Designing a nanobody against B9 domain-containing protein 1

An arginine on a loop, beside strands bearing tyrosine, leucine and glutamate, marks the site studied here on B9 domain-containing protein 1 from Apocrita. All structures and binding outcomes are predictions from modelled complexes, and none is measured.

Target sequence: MSSGEFYVCVTGSIEYGLFYEIDNAYCKYRYHFGDDWSIVAGIEEGITQMCKCSNDARRLAVWNFPVDVTFKSMNPYGWPQIVLSIYGLDVFGHDIVKGYGVCRLPLTSGRHEKEISVYVPESSSKLQQFAAWLTGRRPELIEPSILASGSGRELTRMRAQGSITMTFNIVLKDFYKLGYDNGERDKYTMTH

Starting nanobody: QVQLQESGGGLVQAGGSLRLSCAASGSSFRFNIMGWYRQAPGKQRELVAVIGRVIAMYADSVKGRFTISRDNAKNTVYLQMDSLRPEDTAVYYCNAERLSGGLRDYWGQGTQVTVSS

Here is the predicted structure of the unmutated complex.
């Protein structure tokens, strides 16, 4: 068993956000990934432009912001996640965080379209703890469903803020020759 | 060629209900966002409701009275309008948006909704 590094090549876009209560928004993103992962090309984090939702009732923010990153690893545990932070303005015009979303990068090669739910804790003290947790945690410790429901013990009310839609184009290099199984089946011959 | 066809409009008394439907034809793809807009005489077209894959959103003037839903298998969006008011009188337009190198809009021809007092 030689080995064996495999690569995950990611291109894509933060296309748009659809929000309940956010009129002007920009998105910060960064990747969380396990200790055995590294970035070998591209950009680990970024910030979109501020998008004015042209009609408050519409609440649509269109960014079309490109992302591009390549990971390598010898270990599929800790698969990269993208962590999105949504910022808007308070009544005084200061930037404040309005919500968070987390999405595991797709596990299979090809084009993927993901609608990522955005949530925020209803308590400001819980917001600070949650923000610190997201920025300080490794991806293998983040369950995407935590943002939707919180932990059972936590019982923290998470308020839905909307969603962000991203596109990804994933290329896996040397992944399958290392014997890993990501559950990919006949994707080019699917009959459904 | 994508075409959107609205149906379900008509005349109804205040307090009544209508259900609008909009079927998309001429495409095999699903839309990212579908929605309803309306335009009353002498006014600008305004958003009524939109629905993504997960999230539905409403204009403040219709919250609690209108419900948007979609059937992706039929490429159809619905607007259930309850507790109708004369102010809801307008031509209602179906909108659908698809992500294809950016969002691309498609519009229906509109259906008249008239609410008598």

Numbering runs sequentially along each chain and follows no antibody scheme. Every edit is in the binder, and each mutant is compared with the template, the best design so far.

1. Is Arg53Ile, in CDR2, likely to gain or lose affinity? Prediction: likely to gain. Arginine packs against target Glu115 and hydrogen-bonds to it through the backbone. Isoleucine keeps both contacts and also rests on target Glu113. The pose shifts, giving binder Ile55 a backbone bond to target Glu115 while binder Asn32 loses its bond to target Glu113. Fit may matter more here than positive charge. This mutant becomes the template.

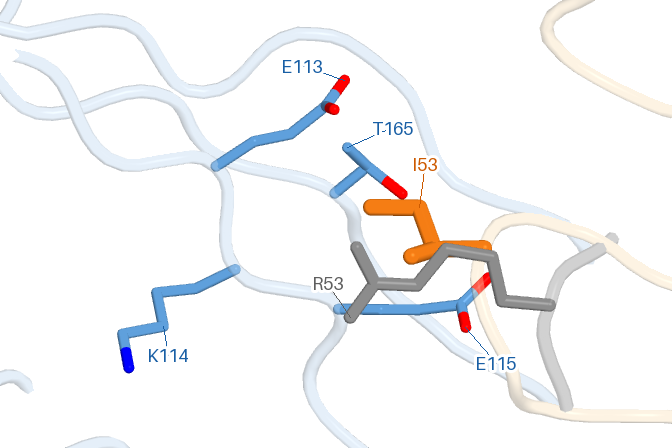
Arg53Ile near target Glu113 and Glu115, with the old side chain gray, the new one orange and target residues blue. Each close-up shows one of several predicted models, with close polar atoms joined by dashes; the text counts only contacts that most of the models share.

2. Does Gly52Asp, in CDR2, give better affinity than the template has? Prediction: no, far poorer. Glycine only grazes target Glu115, and the mutant has no reliable pose. An added side chain may crowd this spot, and an acidic one could also repel the glutamate.

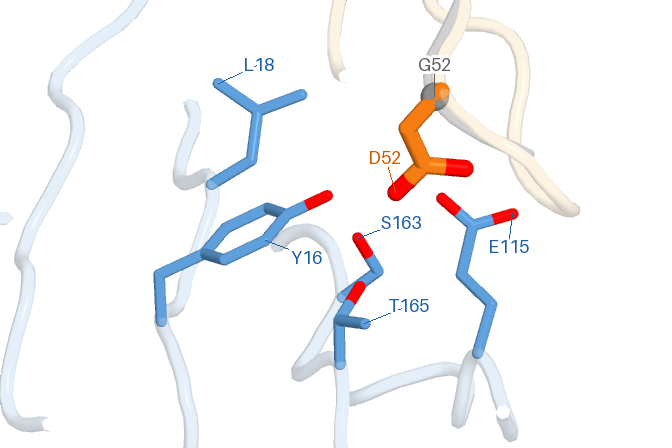
Gly52Asp laid onto the template's pose, near target Leu18, Glu115 and Ser163.

3. Does Gly52Arg reduce the binder's hold on the target? Prediction: yes, greatly. Arginine could in principle pair with target Glu115, yet again no dependable pose emerges. With both charges faring badly, lack of room is the likelier explanation.

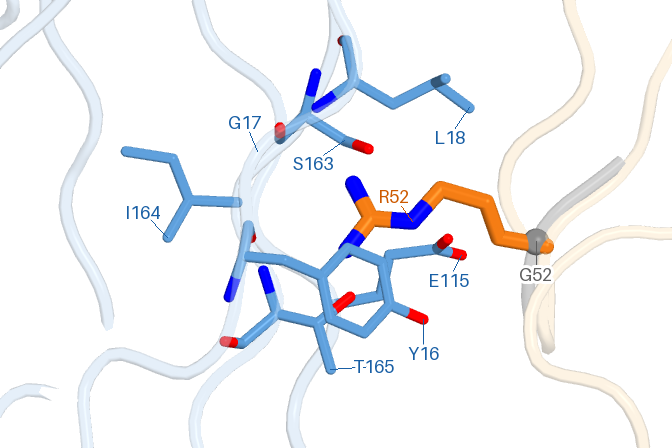
Gly52Arg laid onto the template's pose, near target Tyr16, Leu18 and Glu115.

4. Is Asn32Gly, in CDR1, favourable or unfavourable for binding? Prediction: very unfavourable. Asparagine lies against target Tyr16, and without it the binder's placement is uncertain. Glycine removes that packing surface and may loosen the loop.

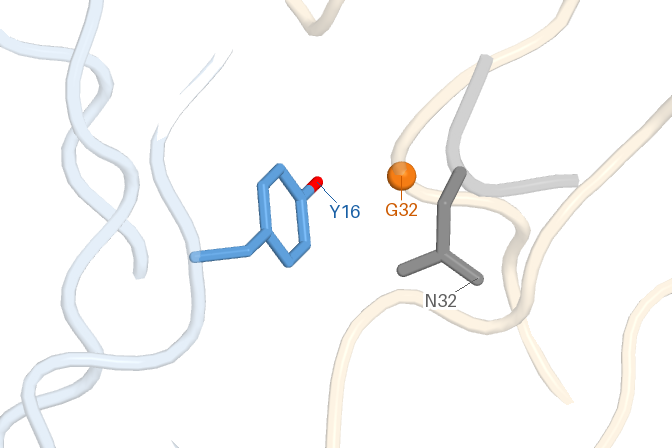
Asn32Gly beside target Tyr16.

5. Does Val50Glu, in CDR2, strengthen or weaken the complex? Prediction: it weakens it greatly. Valine packs against target Leu18, whereas the mutant finds no convincing pose. Burying a carboxylate against leucine is probably costly, even with target Arg58 nearby.

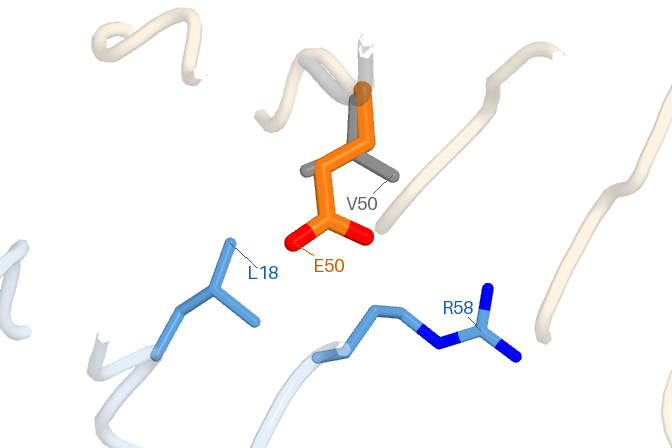
Val50Glu laid onto the template's pose, near target Leu18 and Arg58.

6. Are Leu99Ile and Asp105Glu, together in CDR3, likely to gain or lose affinity? Prediction: likely to gain. Isoleucine covers the same hydrophobic patch as leucine, formed by target Tyr16, Leu60 and Val62. Glutamate keeps aspartate's salt bridge to target Arg58. These unchanged contacts do not explain the gain, and neither edit can be credited alone. Both enter the template.

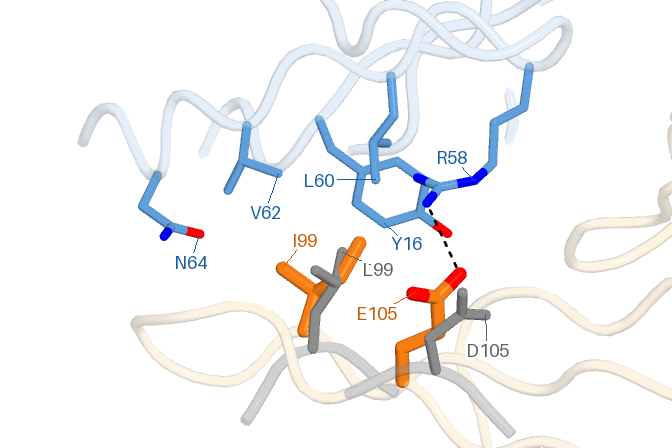
Leu99Ile and Asp105Glu with target Tyr16, Arg58, Leu60 and Val62.

7. Does Asn32Gly with Glu97Val, in CDR3, improve on the template's affinity? Prediction: no, affinity is poorer. Asn32's packing and backbone bond to target Tyr16 dwindle to a passing touch. Val97 gives up glutamate's salt bridge to target Arg58 and makes no lasting contact. The pose shifts, and binder Arg30 loses its salt bridge to target Glu113. Asn32Gly has already done harm alone, so valine's share is unclear.

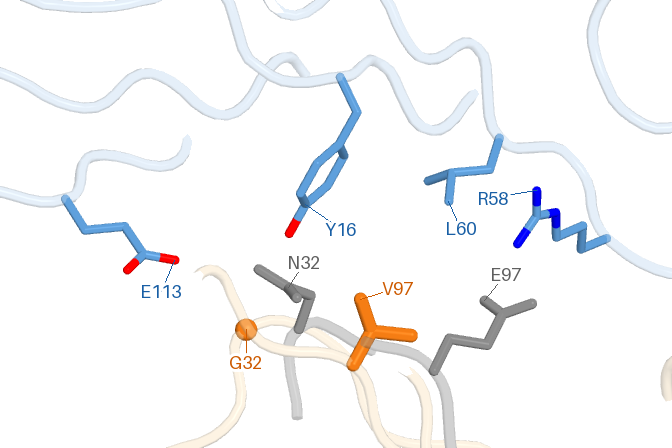
Asn32Gly and Glu97Val with target Tyr16, Arg58, Leu60 and Glu113.

8. Does Val54Thr, in CDR2, loosen the hold on the target? Prediction: no, the hold is about the same. Threonine retains valine's backbone bond to target Glu115 and adds another hydrogen bond to it. The new bond may merely replace one with water. The template keeps valine.

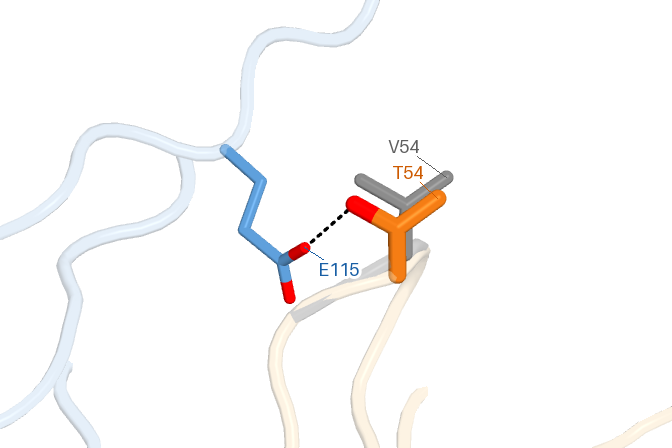
Val54Thr beside target Glu115.

9. Is Met57Phe, in CDR2, favourable or unfavourable? Prediction: unfavourable. Methionine lies across target Leu18, Phe19 and Tyr20. Phenylalanine keeps Leu18 and Tyr20 but trades Phe19 for target Gly162. A flexible chain may follow this surface better than a rigid ring.

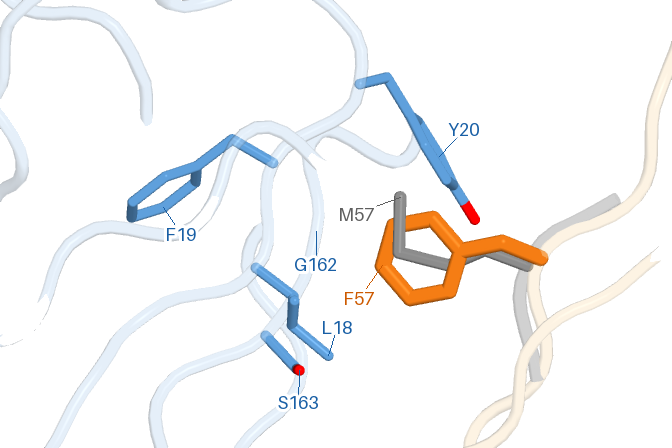
Met57Phe with target Leu18, Phe19, Tyr20 and Gly162.

10. Does Gly52Asn strengthen or weaken the complex? Prediction: it weakens it. Where glycine hardly makes contact, asparagine packs against target Leu18 and Glu115 and hydrogen-bonds to target Ser163. However, the pose shifts, costing binder Val54 its backbone bond to target Glu115 and binder Ile53 its packing on target Glu113. Even a neutral side chain seems to displace its neighbours.

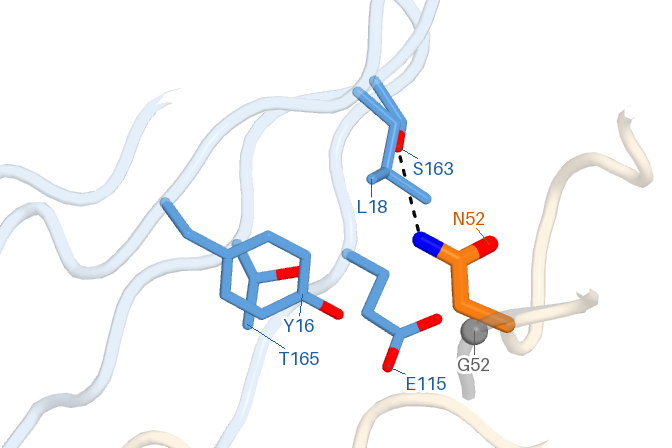
Gly52Asn with target Leu18, Glu115 and Ser163.

11. Are Ile99Asp and Leu103Ile, both in CDR3, likely to gain or lose affinity? Prediction: likely to lose a great deal. In the template, Ile99 covers target Tyr16, Leu60 and Val62, and Leu103 also leans on that leucine. The mutant has no trustworthy pose. A charge on this hydrophobic patch is the natural suspect, though the edits are not tested separately.

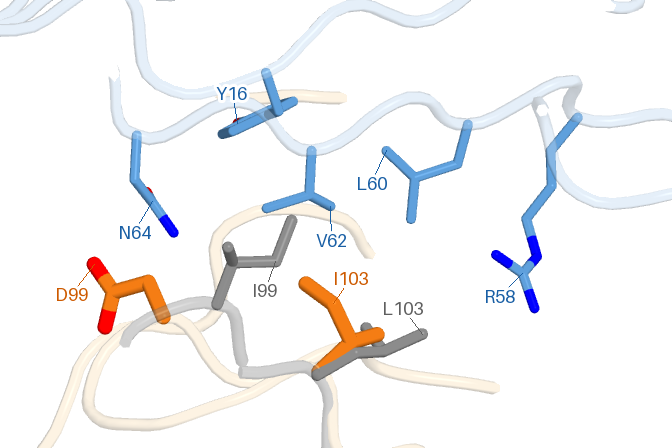
Ile99Asp and Leu103Ile laid onto the template's pose, near target Tyr16, Leu60 and Val62.

12. Does Ile53Gln give better affinity than the template has? Prediction: no, about equal. Glutamine keeps the backbone bond and packing with target Glu115 but not the contact with target Glu113. The pose shifts, and binder Leu103 leaves target Leu60. Position 53 apparently need not be hydrophobic, though the contacts do not show why glutamine matches isoleucine when arginine falls short. Isoleucine stays.

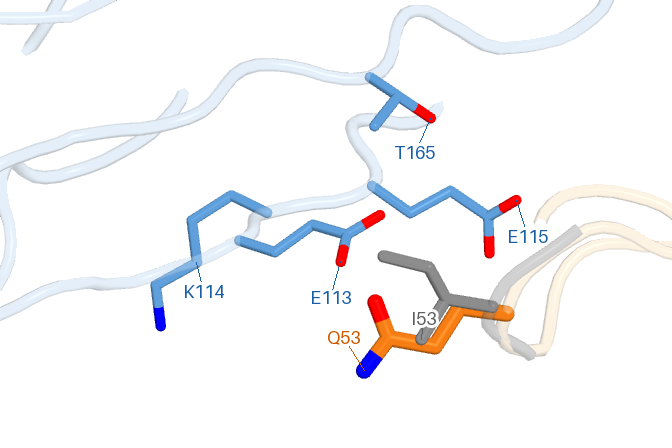
Ile53Gln with target Glu113 and Glu115.

13. Does Glu97Leu reduce the hold on the target? Prediction: no, the hold becomes firmer. Glutamate's salt bridge to target Arg58 goes, and leucine only brushes target Arg58 and Leu60. Elsewhere, binder Val50 now packs against that arginine, binder Asn95 hydrogen-bonds to it, and binder Tyr58 gains a backbone bond to target Tyr20. Binder Ile33 and Leu103 lose touch with target Leu60. The gain may come from this rearrangement, with binder Glu105 still balancing the arginine's charge. This mutant becomes the template.

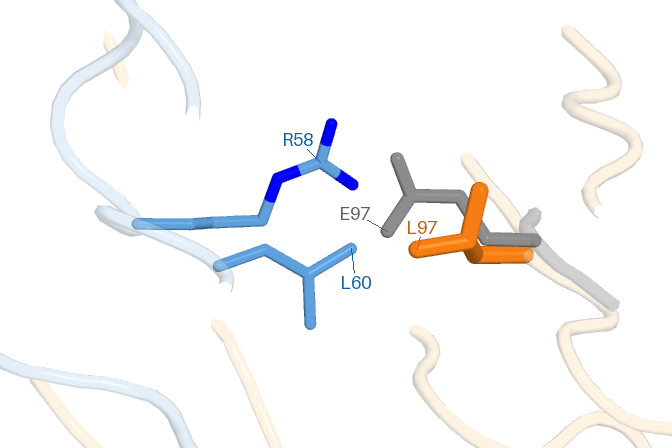
Glu97Leu with target Arg58 and Leu60.

14. Is Met57Trp with Ile99Asn favourable or unfavourable? Prediction: very unfavourable. Of methionine's partners, target Leu18, Phe19 and Tyr20, tryptophan keeps only Tyr20. Asparagine abandons target Tyr16, Leu60 and Val62 for a hydrogen bond to target Asn64, and binder Tyr58 loses its backbone bond to target Tyr20. Both edits give up hydrophobic packing, so either or both could be responsible.

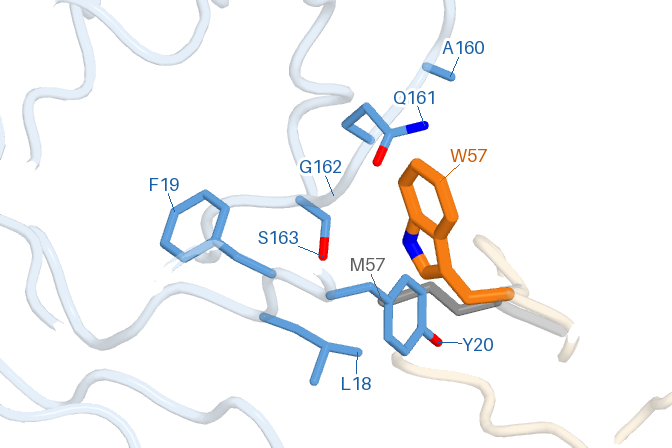
Met57Trp with target Leu18, Phe19 and Tyr20.

15. Do Ile33Tyr, in CDR1, and Tyr58Asp, in CDR2, strengthen or weaken the complex? Prediction: they weaken it greatly. Tyr33 keeps isoleucine's packing on target Tyr16 and Leu18 and adds a hydrogen bond to target Ser163. Asp58 loses the backbone bond to target Tyr20. The pose shifts, and binder Tyr37 and Val50 both let go of target Arg58. That disruption may outweigh the new bond, but it cannot be assigned to one edit.

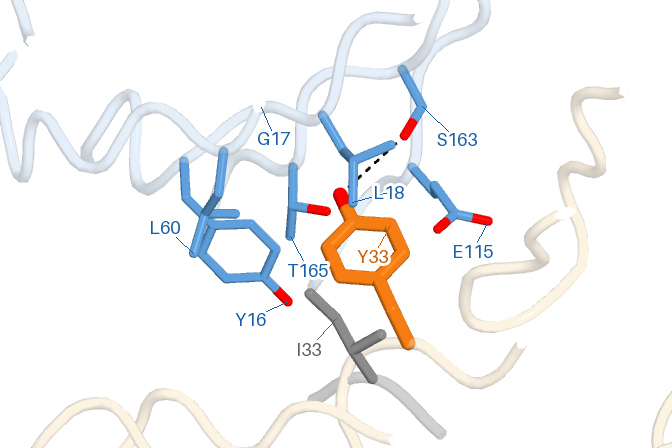
Ile33Tyr with target Tyr16, Leu18 and Ser163.

16. Is Ile53Asn likely to gain or lose affinity? Prediction: likely to lose. The backbone bond to target Glu115 survives, but packing against target Glu113 and Glu115 disappears. Asparagine, shorter than glutamine and more polar than isoleucine, may be unable to lie along the glutamates.

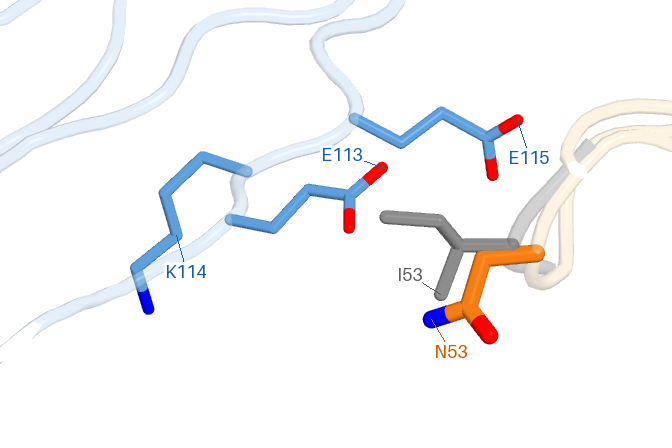
Ile53Asn with target Glu113 and Glu115.

The best design overall is mutant 13, which carries Arg53Ile, Glu97Leu, Leu99Ile and Asp105Glu. It is predicted to bind far better than the starting nanobody, and its interface is modelled with confidence.

Final nanobody: QVQLQESGGGLVQAGGSLRLSCAASGSSFRFNIMGWYRQAPGKQRELVAVIGIVIAMYADSVKGRFTISRDNAKNTVYLQMDSLRPEDTAVYYCNALRISGGLREYWGQGTQVTVSS

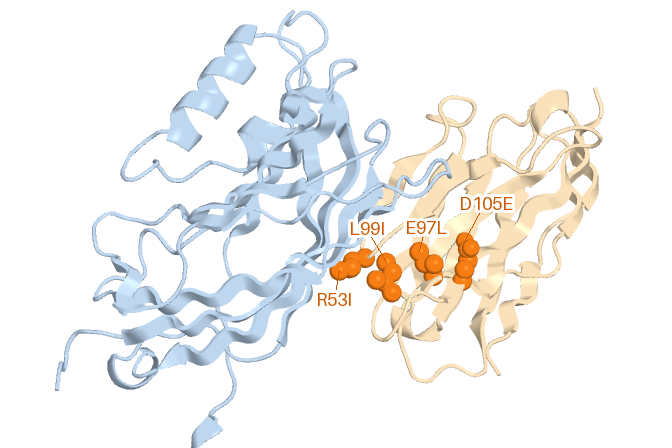
The final complex, with the target pale blue, the binder pale orange and the side chains that differ from the start as orange spheres.

What does this target want from a binder? The predictions favour hydrophobic cover for its nonpolar surfaces: binder Ile99 on target Tyr16, Leu60 and Val62, binder Ile33 on target Tyr16 and Leu18, and a flexible binder Met57 across target Leu18, Phe19 and Tyr20. Binder Asn32 adds packing against target Tyr16.

At target Glu115, they favour backbone bonds from binder positions 53 to 55, with isoleucine or glutamine at 53 and glycine at 52. Around target Arg58, they favour leucine over glutamate at binder position 97, alongside a salt bridge from binder Glu105 and hydrogen bonds from binder Tyr37 and Asn95.

In the binder, the predictions argue against side chains at 52, glycine at 32, glutamate at 50, asparagine at 53 and aromatic rings at 57. Polar residues at 99 and the pairing of Tyr33 with Asp58 also look costly, though that evidence comes only from double edits.